Interviewer: What is the target, and where does the binder sit?

Designer: It is the toxin HigB-1 from Bacteroidota. An 89-residue helical minibinder covers a patch of helices and loops where charged side chains surround a few hydrophobic ones. All structures and effects on binding here are computed rather than measured.

Interviewer: The target's sequence is: MTLVTRKDMISSFGSKATEQIWNGIRVKKIPIEVQNVGRRKLRMLNNSQDISDLRIPPSNRLEKLSGKLSDYYSIRINKQWRIMFLWDKGNASEVEIIDYH

The starting binder, our first template, is: MELSIEEIREILREIGEEAEEEDRPAAKRQARALEEFIERYPEVGEAASEILSDPDLEGDEKLHGLGVAARRIHREKGGPEELLEALVQ

Computed backbone of the complex, before any changes:
């Protein structure tokens, strides 16, 4: 039995910058290390079939957001940057790399 | 390209050792939990062989791939929920 990544688990991006990073296009205003790590985390997101899959590895620090963003989750890129996304039935949407301070 | 159980355990041992050297105890615990999971369900390693054998992937990405395989196979086989919970603790 072989696990095959579904290439379209990410159904939409919340920013053009995030879409460019996913496609391997360098974005000038985001640090290159954030783009490289972010792309690896986006690959994990695209390979996930259940939200709990993102609890591995623990460095993702998977968090369900609250308040006005209560339908969103986030995973960590580093101390300052995260990926925010909506999750519904195995699909991630509005996926966005954000400066979380 | 299929990895033996012993090769998979060695990969997980190396990931755990790297996590320990980098002071990442949660990642070391997850690597150890996956070793135990594969003892019960050897099919997990086979299902993730492409990811595990890729020398360009970081250990964190390999742990993720094994986690996806573990949850899927556990669901298919009807295993105890406490085993899955150990992976995410």
């Amino acid at each position: 039995m072989t696990l095959v990544t579904r290439k379209d688990m990410i159904s939409s991006f919340g920013s053009k910058a995030t879409e460019q990073i996913w496609n391997g296009i360098r974005v000038k205003k985001i640090p290159i290390e954030v783009q490289n790590v972010g792309r690896r985390k986006l690959r994990m997101l695209n390979n996930s079939q259940d939200i709990s899959d993102l609890r591995i590895p623990p460095s993702n620090r998977l968090e369900k957001l609250s308040g006005k963003l209560s339908d969103y989750y986030s995973i960590r890129i580093n101390k300052q940057w995260r990926i925010m996304f909506l999750w519904d039935k195995g699909n991630a949407s509005e996926v966005e790399i954000i400066d979380y301070h | 390209m299929e990895l033996s159980i012993e090769e998979i355990r060695e990969i997980l041992r190396e990931i755990g050792e790297e996590a320990e050297e980098e002071d990442r105890p949660a990642a070391k615990r997850q690597a150890r939990a996956l070793e135990e999971f594969i003892e019960r369900y050897p099919e997990v390693g086979e299902a993730a062989s492409e990811i595990l054998s890729d020398p360009d992937l970081e250990g964190d990405e390999k742990l993720h791939g094994l986690g996806v395989a573990a949850r899927r196979i556990h669901r298919e086989k009807g295993g105890p929920e406490e085993l899955l919970e150990a992976l995410v603790q």

What happens with binder mutations H64→I in helix 4 and L87→M in helix 5?

Designer: They are predicted to impair binding greatly. H64 hydrogen-bonds to the target's S48 and to the backbone at M44, D53 and I56. Isoleucine touches M44 and I56 but cannot make those bonds, while M87 only grazes I56, which leucine rested against. The binder shifts, loosening helix 2's hold on target R55 and P58. Either mutation could be responsible.

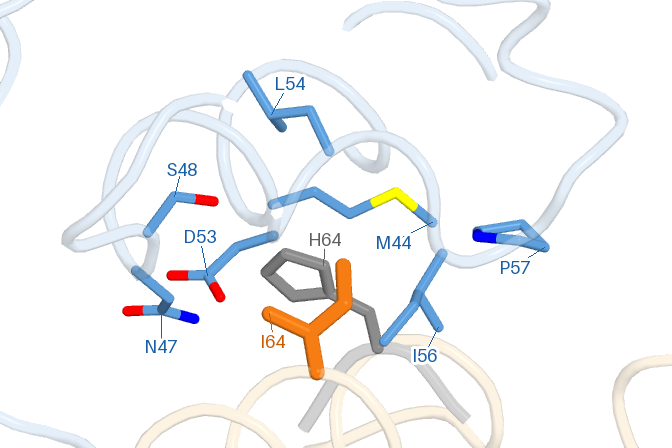
H64→I near target M44, D53 and I56, with the old side chain gray, the new one orange and target residues blue. Here and below, any dashes link polar atoms that lie close in one sampled model; some don't hold up in repeat predictions, and the text doesn't count them.

Interviewer: What about H64→Q alone?

Designer: That is predicted to impair binding severely, and the binder has no reliable placement. Glutamine can donate and accept hydrogen bonds, so polarity alone seems insufficient. The target's backbone may require the geometry of histidine's ring.

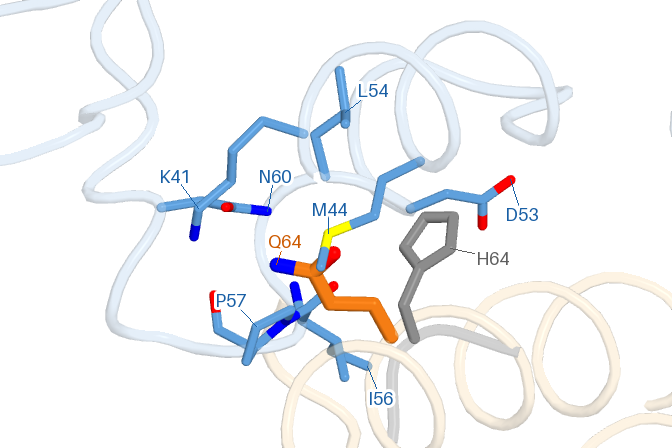
H64→Q laid onto the template's pose, near target M44, D53 and I56.

Interviewer: And H64→M?

Designer: Again, binding is predicted to be greatly impaired, with no convincing complex. Methionine offers flexible hydrophobic bulk without histidine's hydrogen bonds. Taken together, these variants suggest that the position needs both shape and precisely placed polar atoms.

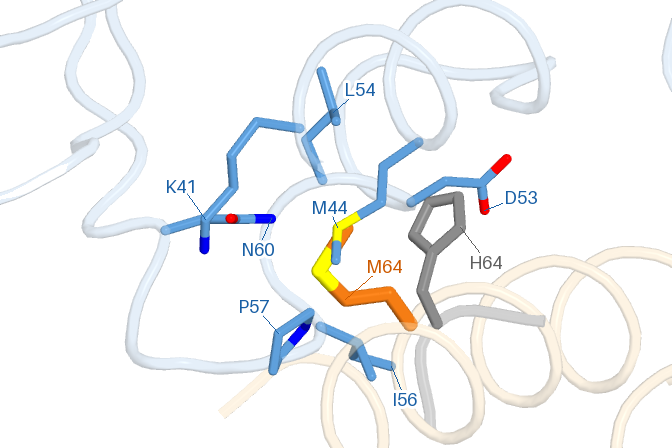
H64→M overlaid on the template's pose, beside target M44, D53 and I56.

Interviewer: How do A27→S in helix 2 and A47→Y in helix 3 fare?

Designer: The pair is predicted to impair binding sharply. A27 lies against target P58, which the more polar serine hardly reaches, and position 47 has no lasting target contact either way. Binder Q30 loses its bond to the target's R55 backbone. New contacts from H64 to target N47 and R75 to target Q49 apparently do not compensate.

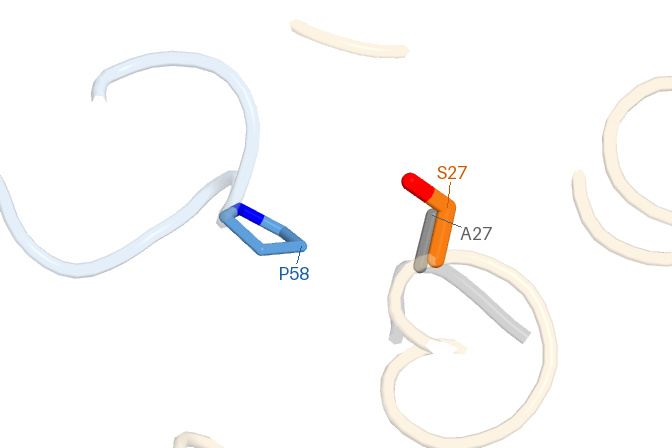
A27→S beside target P58.

Interviewer: What of I73→K with E76→K, in helix 4?

Designer: They are predicted to impair binding. Neither position holds the target before or after, so contacts do not explain it. Added positive charge may be unwelcome near an arginine-rich site.

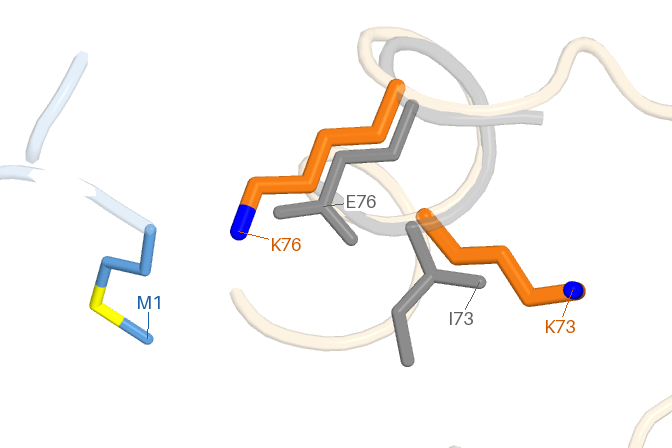
I73→K and E76→K, with target M1.

Interviewer: Suppose E58→K, in a binder loop, accompanies V88→E in helix 5?

Designer: Predicted binding is heavily impaired, and no dependable pose emerges. In the template, E58 lies against target R40, and V88 against R55 and I56. Lysine could repel R40, and glutamate would put charge beside hydrophobic I56, but the two effects cannot be separated.

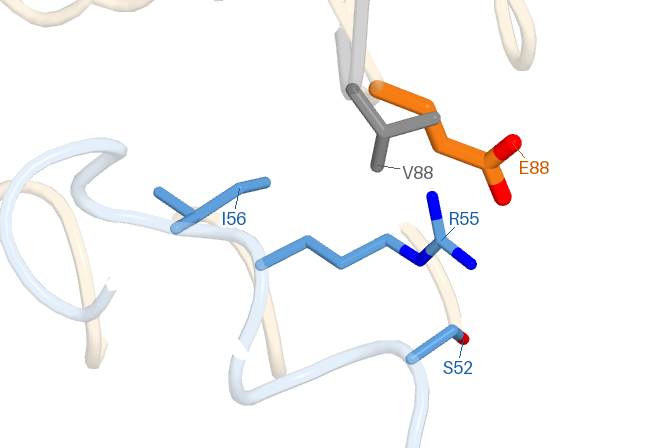
V88→E laid onto the template's pose, near target S52, R55 and I56.

Interviewer: And A47→I with D60→E, in helices 3 and 4?

Designer: This variant is predicted to impair binding greatly, leaving the binder's placement uncertain. D60 sits against target P57. Glutamate keeps the charge but adds length, which might fit poorly, though the mutation at 47 could equally be responsible.

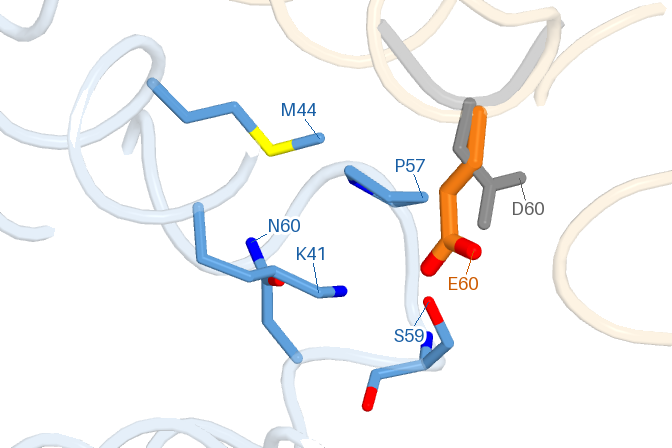
D60→E overlaid on the template's pose, near target M44, P57 and S59.

Interviewer: What does A47→I do by itself?

Designer: It too is predicted to impair binding greatly, with no settled pose, so D60→E need not be to blame. A47 has no regular target contact. Perhaps a larger side chain disturbs the binder's own helices, which would also fit the tyrosine variant.

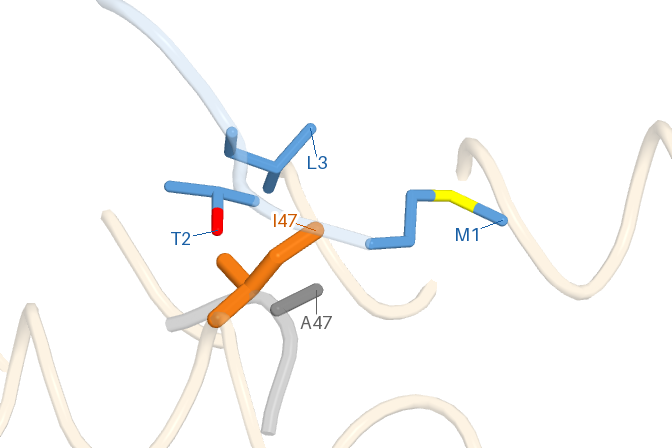
A47→I laid onto the template's pose, with target M1, T2 and L3.

Interviewer: How about L63→K in helix 4?

Designer: The prediction is severely impaired binding, without a trustworthy pose. L63 only brushes target I56 and P57, but both are nonpolar. Burying a charge there, or against the binder's own core, is probably costly.

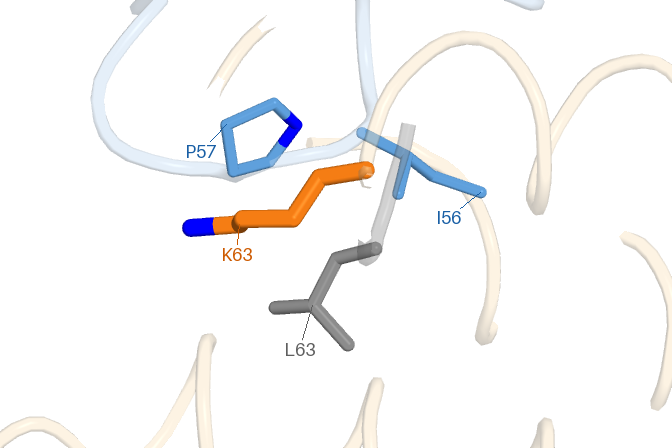
L63→K overlaid on the template's pose, beside target I56 and P57.

Interviewer: What happens with E50→R in helix 3?

Designer: It is predicted to improve binding, and this variant becomes the template. Neither side chain consistently meets the target, and binder E61 even loses its salt bridge to target R43. The contacts leave the gain unexplained, although reversing a charge could alter interactions within the binder.

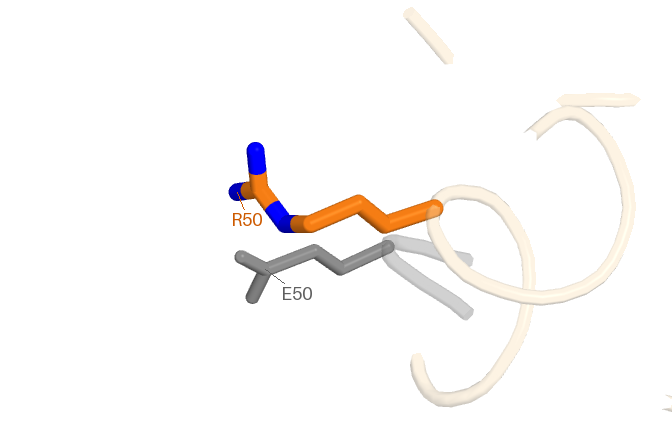
E50→R, with no target residue close enough to draw.

Interviewer: And R71→Y in helix 4?

Designer: That is predicted to impair binding drastically. R71 forms salt bridges with target D50 and D53 and a hydrogen bond with S52. With tyrosine, the binder finds no reliable position, plausibly because a neutral ring cannot pair with that acidic patch.

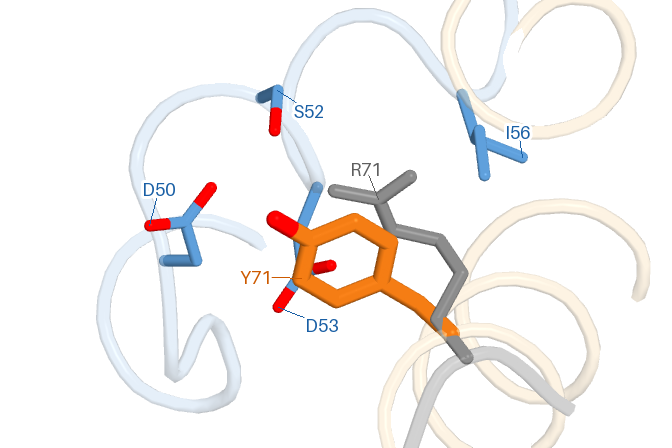
R71→Y laid onto the template's pose, near target D50, S52 and D53.

Interviewer: What about Q30→F in helix 2?

Designer: Binding is predicted to improve, so F30 joins R50 in the template. Glutamine bonded to the target's R55 backbone and touched I56 and P58, whereas phenylalanine makes no persistent contact. Elsewhere, binder E20 gains a salt bridge to target R76, and both E20 and E22 meet S59. Binder A27, E58 and D60 lose contacts with P58, R40 and P57, respectively. Any benefit seems to come indirectly, through this rearrangement.

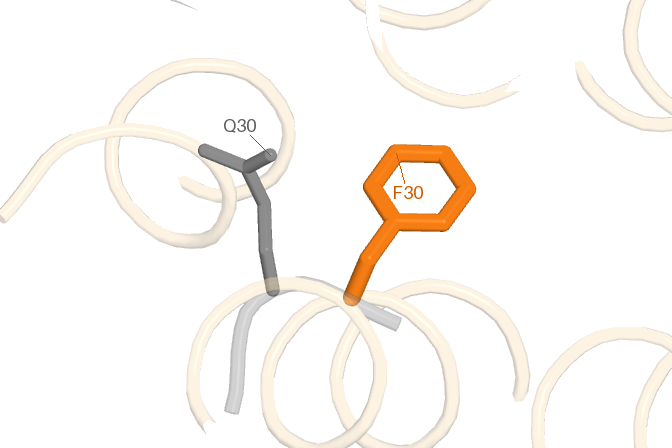
Q30→F, with the old binder laid onto the new pose and no target residue near enough to draw.

Interviewer: How do E61→R in helix 4 and L84→G in helix 5 fare?

Designer: Together they are predicted to impair binding greatly. In this template, E61 again forms a salt bridge with target R43 and touches R40 and M44. Arginine loses the bridge and puts positive charge against both target arginines. Glycine removes L84's light contact with target I56 and may weaken its helix. Contacts around helix 2 also rearrange, so no single cause stands out.

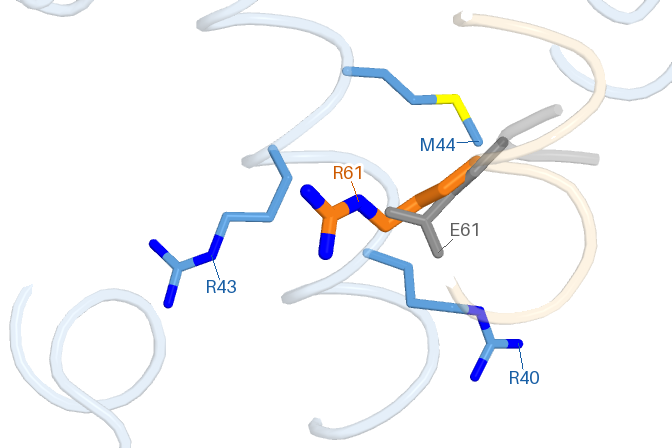
E61→R beside target R40, R43 and M44.

Interviewer: And E61→Y alone?

Designer: It is predicted to impair binding. Tyrosine rests against target R43 and M44 but cannot form the salt bridge. Binder E58 gains a bridge to target R40, while H64 loses its bond to target S48. Both replacements at 61 suggest that an acid suits this basic patch.

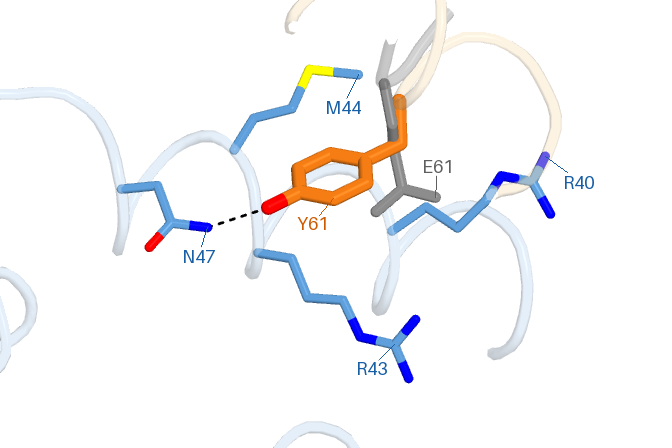
E61→Y among target R40, R43, M44 and N47.

Interviewer: What does G65→F do in helix 4?

Designer: Predicted binding is impaired. The ring reaches target N47, where glycine had no stable contact. However, binder E20 and E22 leave target S59, and D23 leaves P57, even as E22 and D23 gain salt bridges. The added bulk may nudge the binder into a less favorable fit.

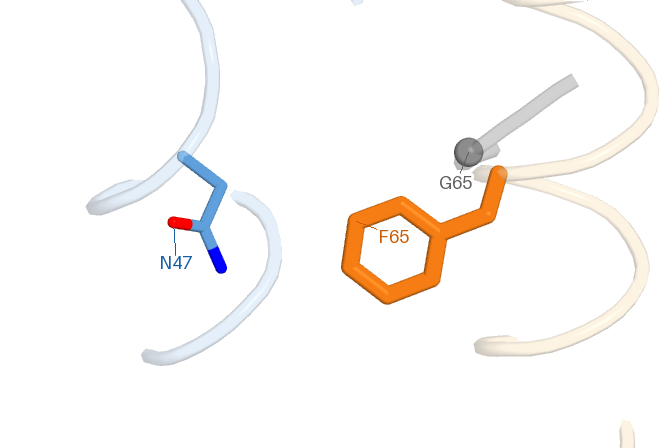
G65→F beside target N47.

Interviewer: What about D60→N with R71→K, both in helix 4?

Designer: They are predicted to impair binding strongly. D60 now forms a salt bridge with target R40 and touches M44, whereas neutral asparagine just meets P57. Lysine keeps position 71's bridge to target D53 and hydrogen-bonds to S52. Binder E20 also loses target S59 and R76, and V88 loses I56. The missing acid is a plausible cause, but neither mutation is isolated.

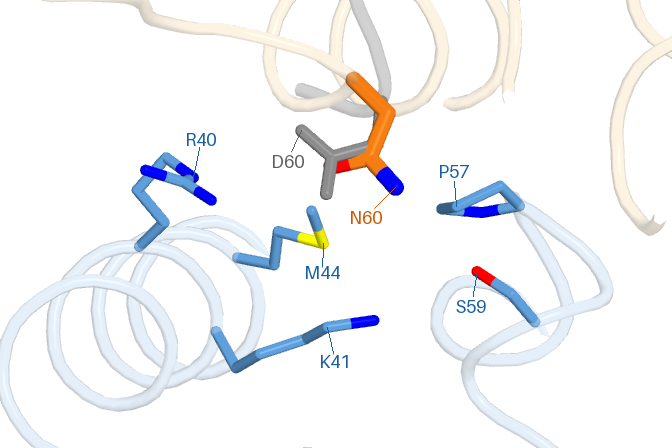
D60→N near target R40, M44 and P57.

Interviewer: And E20→P, in the loop before helix 2, with F30→Q?

Designer: This pair is predicted to improve binding and is carried forward. The restored Q30 regains the target's R55 backbone, I56 and P58. Proline gives up E20's contacts, but binder E22 takes over the salt bridge to target R76, and D23 trades its earlier contacts for P58 and a bridge to R61. Proline may stiffen the loop and help position these acids.

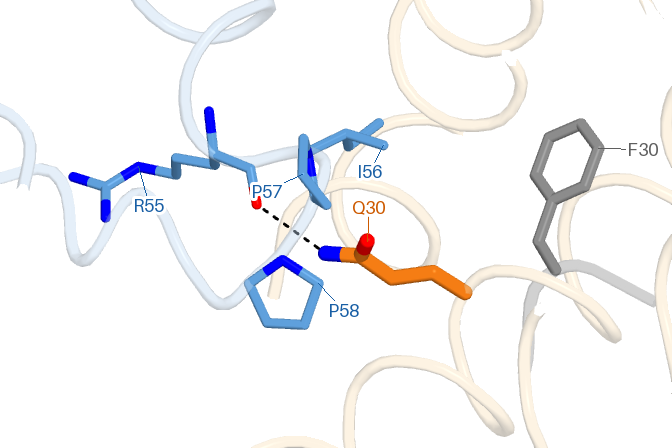
F30→Q near target R55, I56 and P58, with the old binder laid onto the new pose.

Interviewer: Which design is best overall?

Designer: That last variant, which is predicted to improve binding greatly over the start. Since position 30 is glutamine again, it differs only by E20→P and E50→R, neither of which steadily touches the target.

Its sequence is: MELSIEEIREILREIGEEAPEEDRPAAKRQARALEEFIERYPEVGEAASRILSDPDLEGDEKLHGLGVAARRIHREKGGPEELLEALVQ

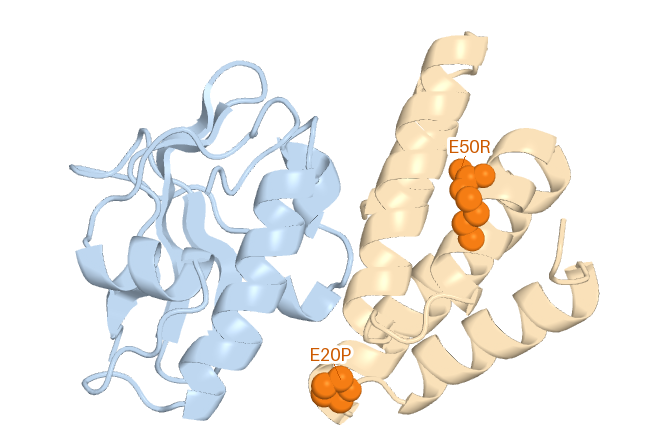
The final complex, with the target pale blue, the binder pale orange and the side chains from E20→P and E50→R as orange spheres.

Interviewer: So what does this target want from a binder?

Designer: The predictions favor histidine at binder position 64, bonding to the target's backbone at M44, D53 and I56. Around it they favor complementary charges: acids at 60 and 61 for target R40 and R43, and arginine at 71 for the patch formed by D50 and D53. The final model also pairs binder E22 and D23 with target R61, E22 with R76, and binder R75 with D50, though no mutation probes those positions.

The target's I56, P57 and P58 appear to suit nonpolar partners, supplied by binder A26, A27, L63, L87 and V88. Q30 adds a backbone hydrogen bond but is not indispensable. Away from direct contact, the predictions favor arginine at 50, a small residue at 47, and proline at 20 alongside Q30.

They argue against replacing H64, removing the charges that face the target's charged patches, placing charge beside I56, or adding bulk at 47 or 65.